A serine near the end of a helix marks this site on the target, a phage protein. It offers both its hydroxyl and its backbone for hydrogen bonding, with leucines and tyrosines close by. Our binder is an antibody Fv, numbered sequentially along each chain.

Target: MSKRTDNFIYFCKYYFSDYLPSLGIEVLNHNETSHGTMEGVKTYYIANILYEGQELTITIDLEEFNNATSMHNMLEIVNKHTYNCMFMYDMDTHSTKDIDDFFKLMYF

Starting design: VH: QVQLQQPGAEVVKPGASVRLSCKASGYSLRFYALNWVKQRPGQGLEWIGNIVFGNGYTNHNEKFKSKATLTADTSSSTAYMQLSSLTSDDSAVYYCARTRPFSHVMAYWGQGTTLTVSS VL: DVQMTQSPASLSVSVGETVTITCRASENIWEGLAWYQQKQGKSPQLLVYAADELAAGVPSRFSGSGSGTQYSLKINSLQSEDFGSYYCQHDFSIPHTFGSGTKLEIK

Modelled complex:
């Protein structure tokens, strides 16, 4: 595996094992997955979290880390996926006011 | 505005317990951790632990795990730290600090409570 | 536990000078490092997070840098309001350990 692939897998393991649980978000499981293509190996990281009694799946593509230059960049990328999963669930299950409050938290 | 309100001072006797409070206001609390930090006179900062308002999840510095109990009351937007079996070593300023969302970075700080443990 | 070694412990400088404060972590903390300023008698305030991101309202004369285990806070053209104590802290793992602090005093 390349150095970038190793860093990606390490960071995702850290995030779902330590970082996200330390914020009180229960992570049920997580792992990397890879498959071969004509253009090379495609690598993803998959995690399932528990949010308001619902299992949500977060999928992160190694290619999103192509321009990541720091821990902050990697954290922003992975946090955005977590936020988006929670946001999509909240849009499906909550009132318009609740969704407006969530949106302010995430984007403003 | 984000505000964290702490009482200015507490005076207690050795061997007693005390409960310090930190009232948060100005926004939704669901995804923020509230941290507690100790500073003895003329000394540096020590991280005690934190609590997430939304679900009451806690993390502790192992050094303080038997000394400090962290709780939160979401209906009053107030976090509490109970310190037990007080000694003079517990005399310090205790700060509460709120993080950025989905972060452990302490962006907002209370003014601190000065705890004096005296005979 | 990750240990944070901060230096210097104190520094006596004049207004207008440039200062660099350093922190070393006992292991790679992946730029999960913040800097706080504490003026005498006041609460700490966030200056820098993620090693090099300025907090809102912090003057551009402050800058953070570093990676791996080595990190720095630089203050260009010191102002009188910059005197006080500075602390680094990692947020990589529990416990979120502070550095021992740097007291910045007027010469």
């Amino acid at each position: 595996m390349s150095k970038r692939t190793d860093n990606f897998i390490y960071f995702c393991k850290y995030y779902f094992s330590d970082y996200l649980p330390s914020l009180g978000i229960e992570v049920l499981n997580h792992n990397e997955t890879s498959h071969g293509t004509m253009e090379g190996v495609k690598t993803y990281y998959i995690a399932n979290i528990l949010y308001e009694g619902q299992e949500l799946t977060i999928t992160i593509d190694l290619e999103e880390f192509n321009n990541a230059t720091s821990m902050h960049n990697m954290l922003e990328i992975v946090n955005k996926h977590t936020y988006n999963c929670m946001f999509m669930y909240d849009m499906d299950t909550h009132s318009t006011k609740d969704i407006d409050d969530f949106f302010k938290l995430m984007y403003f | 505005q984000v505000q964290l309100q702490q009482p200015g001072a507490e005076v207690v006797k050795p061997g007693a317990s005390v409960r310090l409070s930190c009232k948060a206001s100005g926004y939704s609390l669901r995804f923020y951790a509230l941290n507690w930090v100790k500073q003895r006179p003329g000394q540096g900062l020590e991280w005690i632990g934190n609590i997430v308002f939304g679900n009451g999840y806690t993390n502790h510095n192992e050094k303080f795990k038997s000394k400090a109990t962290l709780t939160a009351d979401t209906s009053s937007s107030t976090a509490y730290m109970q310190l037990s079996s007080l000694t003079s070593d517990d005399s310090a300023v205790y700060y509460c600090a709120r993080t950025r969302p989905f972060s452990h970075v302490m962006a907002y700080w209370g003014q601190g409570t000065t705890l004096t443990v005296s005979s | 536990d990750v240990q944070m070694t901060q230096s210097p412990a104190s520094l006596s400088v004049s207004v207008g000078e440039t200062v660099t404060i350093t922190c070393r972590a006992s292991e790679n903390i992946w730029e999960g490092l913040a800097w706080y300023q504490q003026k005498q008698g006041k609460s700490p305030q966030l200056l820098v997070y993620a090693a090099d991101e300025l907090a809102a309202g912090v003057p551009s004369r402050f800058s953070g840098s570093g990676s791996g285990t080595q990190y720095s806070l630089k203050i260009n053209s010191l102002q009188s309001e910059d005197f006080g104590s500075y602390y680094c802290q990692h947020d990589f793992s529990i416990p979120h350990t502070f550095g021992s602090g740097t007291k910045l005093e007027i010469k």

All structures and outcomes here come from computational predictions of the interface, not from measurement.

## Trial 1: heavy 55

Q: Is heavy N55Q predicted to strengthen or weaken the complex?

A: Neither, so Asn55 stays. In CDR-H2, it hydrogen-bonds to the backbone of target Gly24. The longer glutamine only grazes Gly24, Leu50 and Glu52. The pose shifts, and a new bond from heavy Ser28 to target Asp98 may offset the loss.

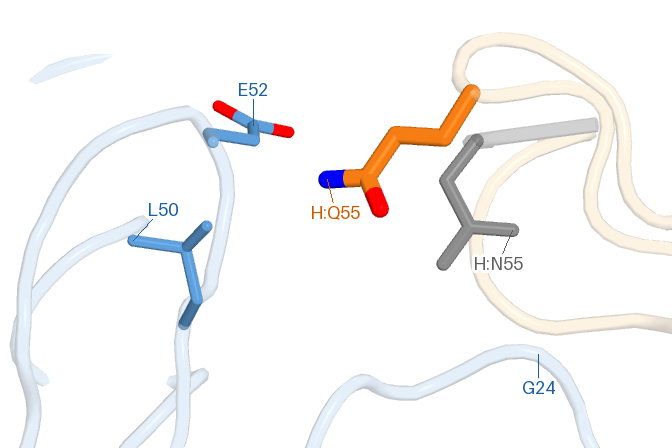
Heavy N55Q near target Gly24, Leu50 and Glu52, the old binder laid onto the new pose, with the old side chain gray, the new orange and target residues blue. Dashes in these pictures mark polar contacts in a single prediction; some don't hold up in repeat predictions, and the text doesn't count them.

## Trial 2: heavy 57

Q: Does heavy Y57W reduce the predicted hold on the target?

A: Yes, it does. Tyr57 in CDR-H2 lies against target Pro21, Ser22 and Gly24. Tryptophan yields no reliable pose, perhaps because its double ring is too bulky here.

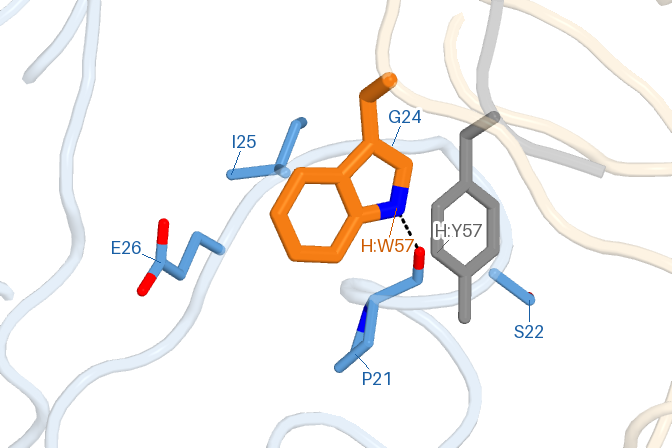
Heavy Y57W beside target Pro21, Ser22 and Gly24.

## Trial 3: heavy 104

Q: Is heavy H104Y predicted to bind better, worse or the same as the running best?

A: Worse. His104 in CDR-H3 hydrogen-bonds to target Ser22 and nestles against Tyr19 and Leu23. The variant cannot be placed confidently; the longer tyrosine probably cannot reproduce that close polar fit.

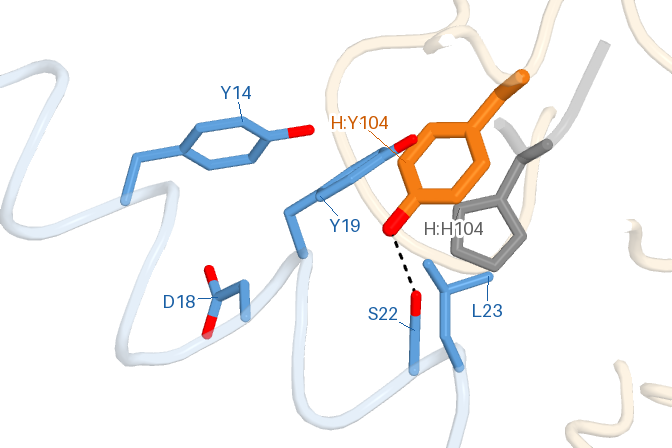
Heavy H104Y with target Tyr19, Ser22 and Leu23.

## Trial 4: heavy 31

Q: Up, down or flat: where does heavy F31D send predicted binding?

A: Down. Phe31 in CDR-H1 rests on target Tyr51 and Leu105. Aspartate leaves the pose uncertain, plausibly because a small charged group is a poor partner for these greasy surfaces.

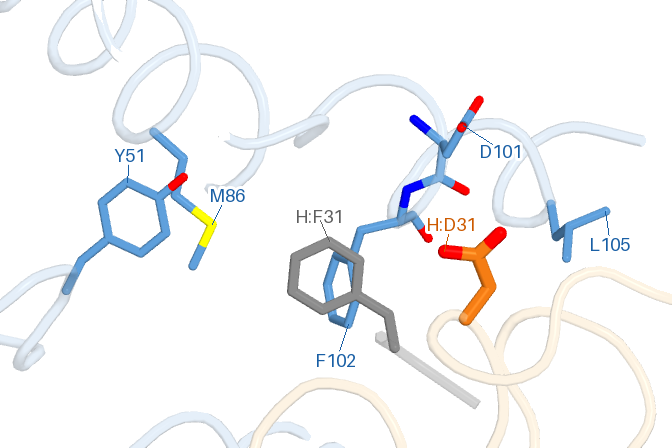
Heavy F31D near target Tyr51, Met86 and Leu105.

## Trial 5: heavy 100

Q: Does heavy R100Y strengthen or weaken the modelled complex?

A: It strengthens it and becomes the running best. Neither residue at this CDR-H3 position touches the target steadily. Elsewhere, heavy Asn55 gains a bond to the backbone of target Leu23, while heavy Tyr57 leaves target Pro21. The effect may be indirect, as the contacts do not clearly explain it.

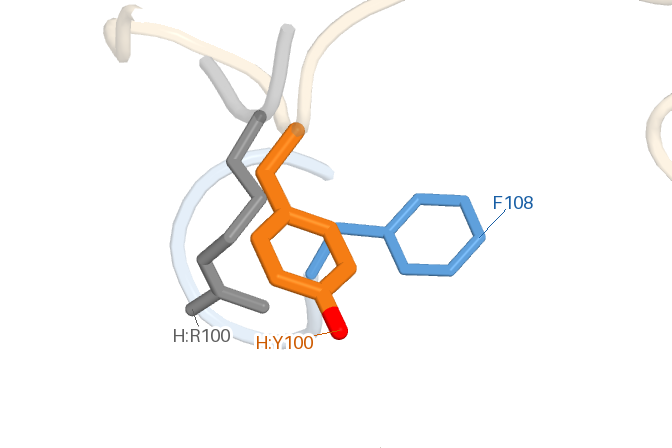
Heavy R100Y with target Phe108.

## Trial 6: heavy 102

Q: Is heavy F102L expected to loosen the binder's hold?

A: No, the hold is about unchanged, and Phe102 stays. This CDR-H3 residue bonds through its backbone to target Tyr19 and packs against Leu23 and Ile25. Leucine keeps Tyr19 and Leu23, trading Ile25 for Asn79, Thr82 and Tyr83. Another nonpolar side chain apparently serves.

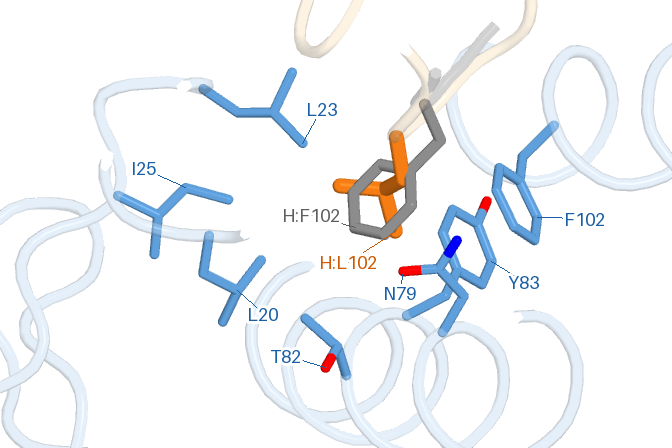
Heavy F102L among target Leu23, Ile25, Asn79, Thr82 and Tyr83.

## Trial 7: heavy 101

Q: How does heavy P101N compare with the running best in predicted binding?

A: About the same, so it is not kept. Pro101 in CDR-H3 leans on target Leu105, whereas asparagine hydrogen-bonds to the backbones of Leu105 and Phe108. Such bonds may merely replace those the groups would make with water.

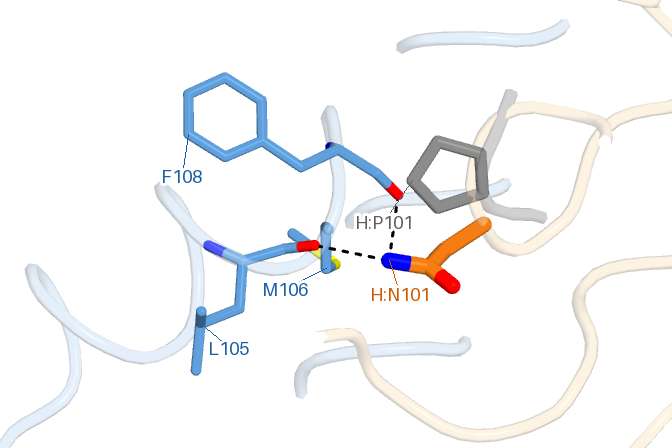
Heavy P101N beside target Leu105 and Phe108.

## Trial 8: light 49

Q: With light Y49F, is predicted binding up, down or flat?

A: Flat, and Tyr49 stays. This framework residue just brushes target His72. Without the hydroxyl, the ring packs against it, but heavy Phe31 loses contact with target Phe102, and the changes may cancel.

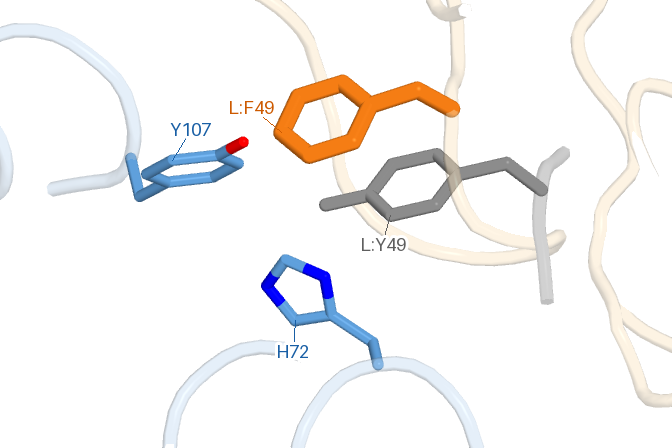
Light Y49F with target His72 and Tyr107.

## Trial 9: heavy 102

Q: Should we expect a stronger or weaker complex from heavy F102Y?

A: The prediction is weaker. Tyrosine keeps the backbone bond to target Tyr19 and adds one to Tyr83, but its packing moves from Leu23 and Ile25 to Tyr83 and Met86. Since leucine was tolerated, the likely trouble is fitting a hydroxyl into this hydrophobic pocket.

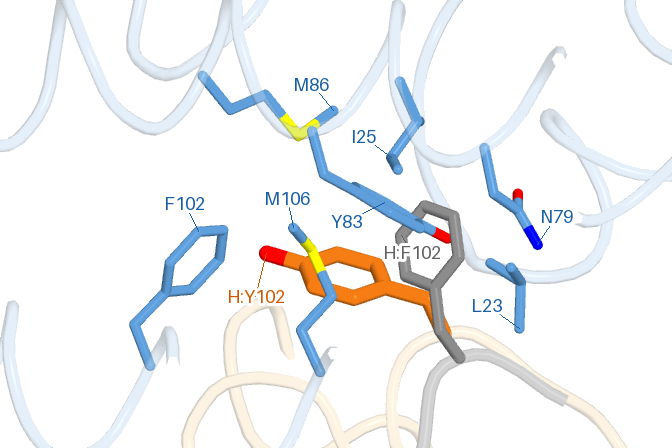
Heavy F102Y among target Leu23, Ile25, Tyr83 and Met86.

## Trial 10: heavy 31 and 101

Q: Does heavy F31Y/P101Y reduce the computed hold?

A: Yes. Tyr31 keeps target Met86 and Phe102, reaches Tyr51 and bonds to Asp90, but gives up Ile25 and Leu105. At heavy 101, the packing partner changes from target Leu105 to Tyr83. Losing Leu105 may matter, but we cannot blame either swap alone.

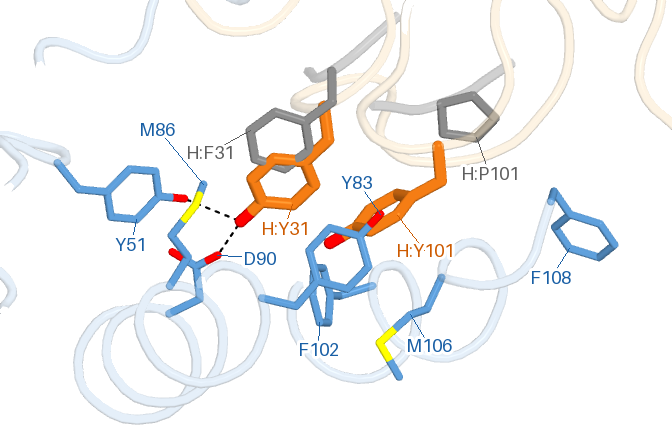
Heavy F31Y/P101Y near target Tyr51, Tyr83, Met86 and Asp90.

## Trial 11: heavy 59

Q: Is predicted binding better, worse or the same with heavy N59L?

A: Far worse. Asn59 in CDR-H2 hydrogen-bonds to the backbone of target Ser22. Leucine is similar in size but its side chain cannot make that bond, which may be why no dependable pose emerges.

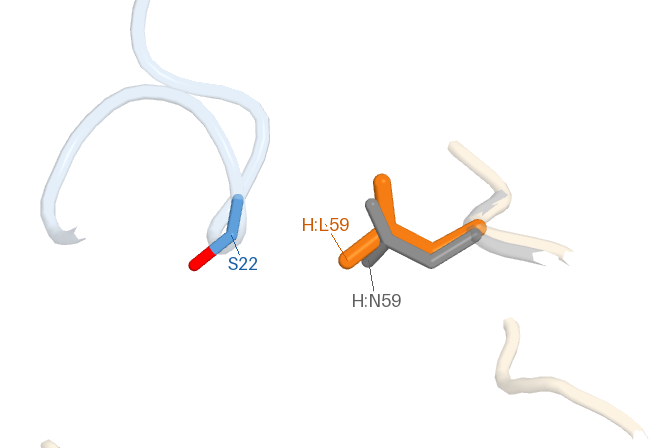
Heavy N59L beside target Ser22, the variant laid onto the earlier design's pose.

## Trial 12: heavy 59

Q: Up, down or flat: what is predicted for heavy N59Q?

A: Sharply down. Glutamine retains the amide that asparagine presents to target Ser22, yet gives no trustworthy pose. It is one carbon longer, which suggests that reach matters as much as chemistry.

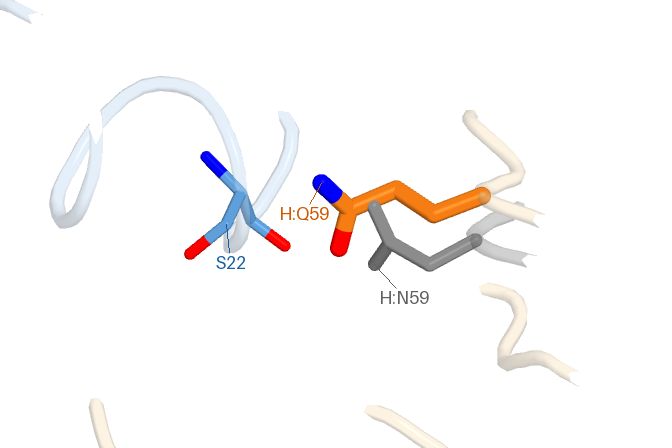
Heavy N59Q beside target Ser22.

## Trial 13: heavy 59 and light 29

Q: Does heavy N59R with light I29V strengthen or weaken the predicted complex?

A: It weakens it greatly, leaving no clear pose. A long, charged arginine replaces the partner of target Ser22, while valine shortens a CDR-L1 residue that only skims target Met71. Earlier trials cast suspicion on heavy 59, though the swaps are not separated.

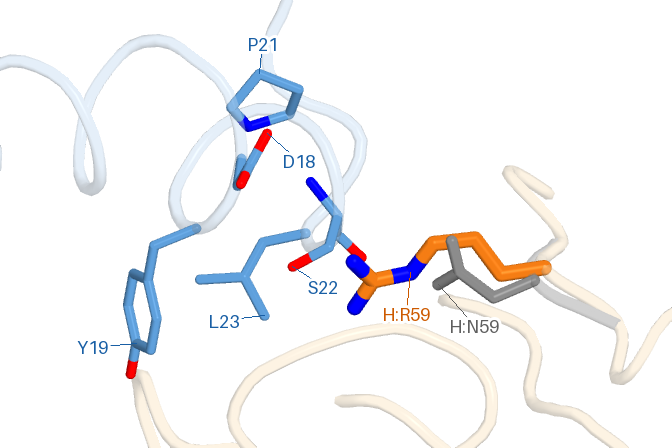
Heavy N59R near target Pro21, Ser22 and Leu23, the variant laid onto the earlier design's pose.

## Trial 14: heavy 104 and light 30

Q: Do heavy H104Y and light W30F together lessen the modelled hold?

A: Yes, severely, and the pose is unresolved. The histidine bonded to target Ser22 goes, and the CDR-L1 ring against target Met71 shrinks. H104Y already hurt on its own; the share due to W30F is unknown.

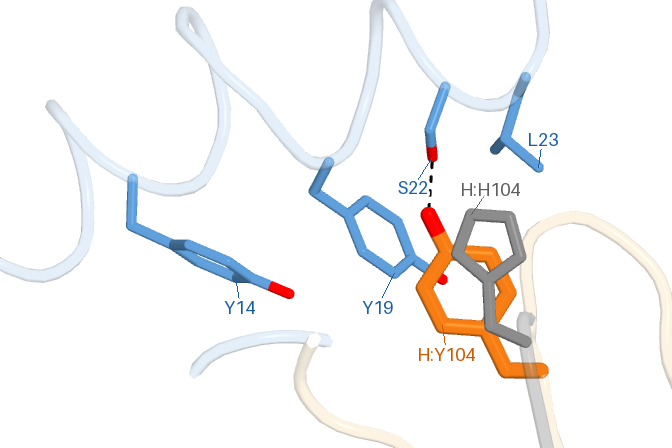
Heavy H104Y with target Tyr14, Tyr19, Ser22 and Leu23.

## Trial 15: light 32

Q: Is light G32M predicted to be better, worse or the same as the running best?

A: Better, and it is carried forward alongside heavy R100Y. Gly32 in CDR-L1 has no side chain and no steady contact. Methionine reaches target Tyr14 and Tyr19, its flexible, nonpolar chain probably filling empty space against their rings.

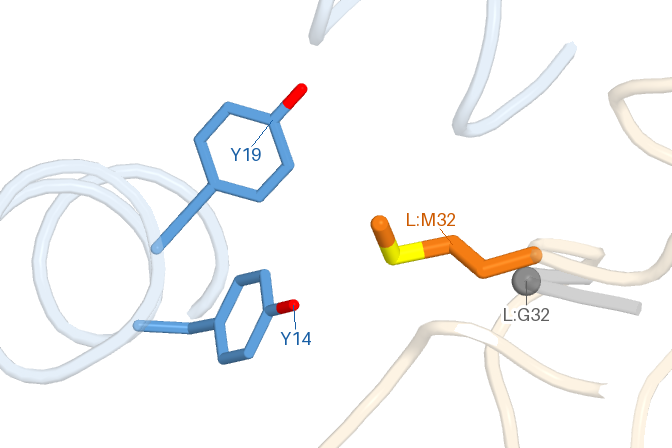
Light G32M with target Tyr14 and Tyr19.

## Trial 16: heavy 59

Q: Does heavy N59K move predicted binding up, down or not at all?

A: Down. Lysine scarcely reaches target Ser22, and the backbone bond is lost. Every replacement tried here fits the inference that a short, polar side chain is needed.

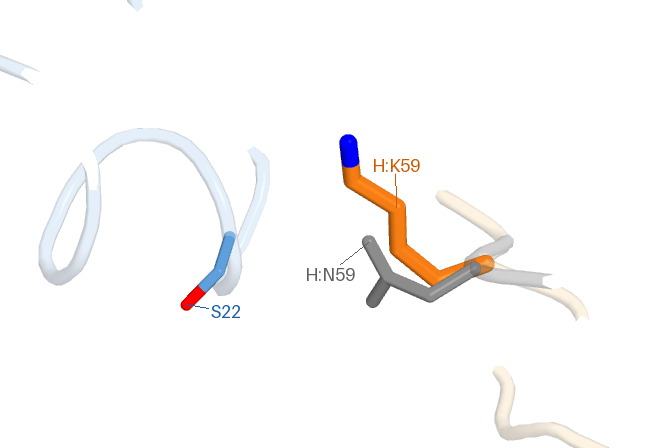
Heavy N59K beside target Ser22.

## Trial 17: heavy 102

Q: With light Met32 in place, does heavy F102Y strengthen or weaken the modelled complex?

A: It weakens it. Phenylalanine now contacts target Leu20, Leu23, Ile25, Asn79, Thr82, Tyr83 and Met86. Tyrosine keeps only Tyr83 and Met86 of these, and heavy Asn55 loses its bond to target Leu23. The added bond to Tyr83 again seems poor compensation.

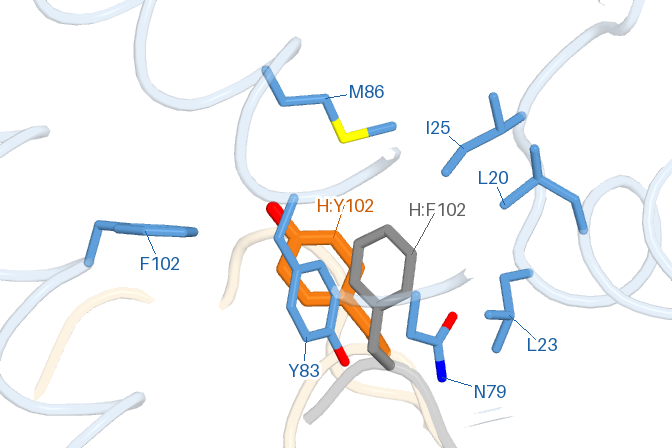
Heavy F102Y among target Leu20, Leu23, Ile25, Tyr83 and Met86.

## Trial 18: heavy 57 and 101

Q: Does heavy Y57H/P101F reduce the predicted hold?

A: No, the hold becomes firmer, and both swaps are kept. The compact His57 stays against target Ser22 and Gly24 and adds a bond to the backbone of Pro21. Pro101 has no steady contact in the running best, whereas phenylalanine packs against target Tyr83 and Leu105. Either or both could supply the gain.

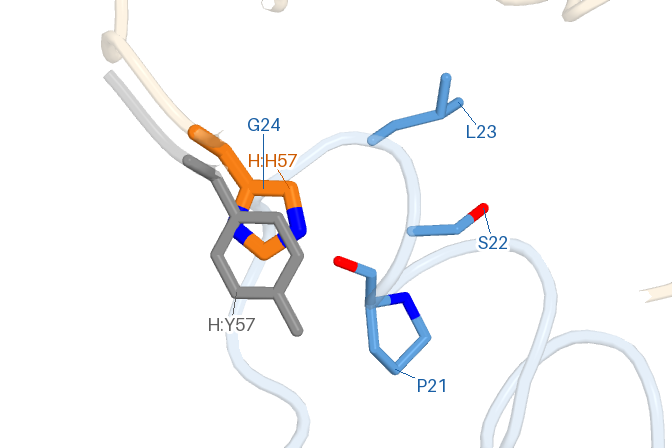
Heavy Y57H with target Pro21, Ser22 and Gly24.

## What this target wants

The best design carries heavy Y57H/R100Y/P101F and light G32M. It is predicted to bind far better than the start, with a confidently modelled interface.

Final design: VH: QVQLQQPGAEVVKPGASVRLSCKASGYSLRFYALNWVKQRPGQGLEWIGNIVFGNGHTNHNEKFKSKATLTADTSSSTAYMQLSSLTSDDSAVYYCARTYFFSHVMAYWGQGTTLTVSS VL: DVQMTQSPASLSVSVGETVTITCRASENIWEMLAWYQQKQGKSPQLLVYAADELAAGVPSRFSGSGSGTQYSLKINSLQSEDFGSYYCQHDFSIPHTFGSGTKLEIK

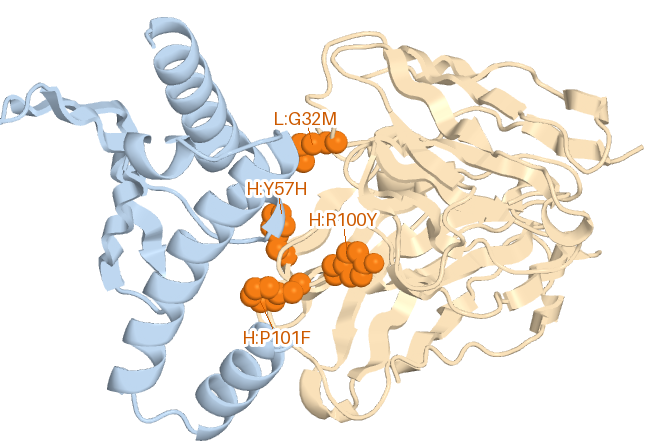
The final complex, with the target pale blue, the binder pale orange and side chains that differ from the start as orange spheres.

Around target Ser22, the predictions favor compact hydrogen-bonding side chains: asparagine at heavy 59 and histidine at heavy 104. Histidine at heavy 57 suits the neighbouring backbone, though it is tested only together with heavy Phe101.

Elsewhere they favor nonpolar packing: phenylalanine or leucine at heavy 102 against target Leu23, phenylalanine at heavy 31 and 101 near target Met86 and Leu105, and methionine at light 32 against target Tyr14 and Tyr19. Tyrosine at heavy 100 helps without a steady contact of its own.

They disfavor replacing heavy Asn59, enlarging heavy 57 or 104, putting aspartate at heavy 31, and adding a hydroxyl at heavy 102. On this surface, a new hydrogen bond does not appear to repay lost hydrophobic packing with any net gain.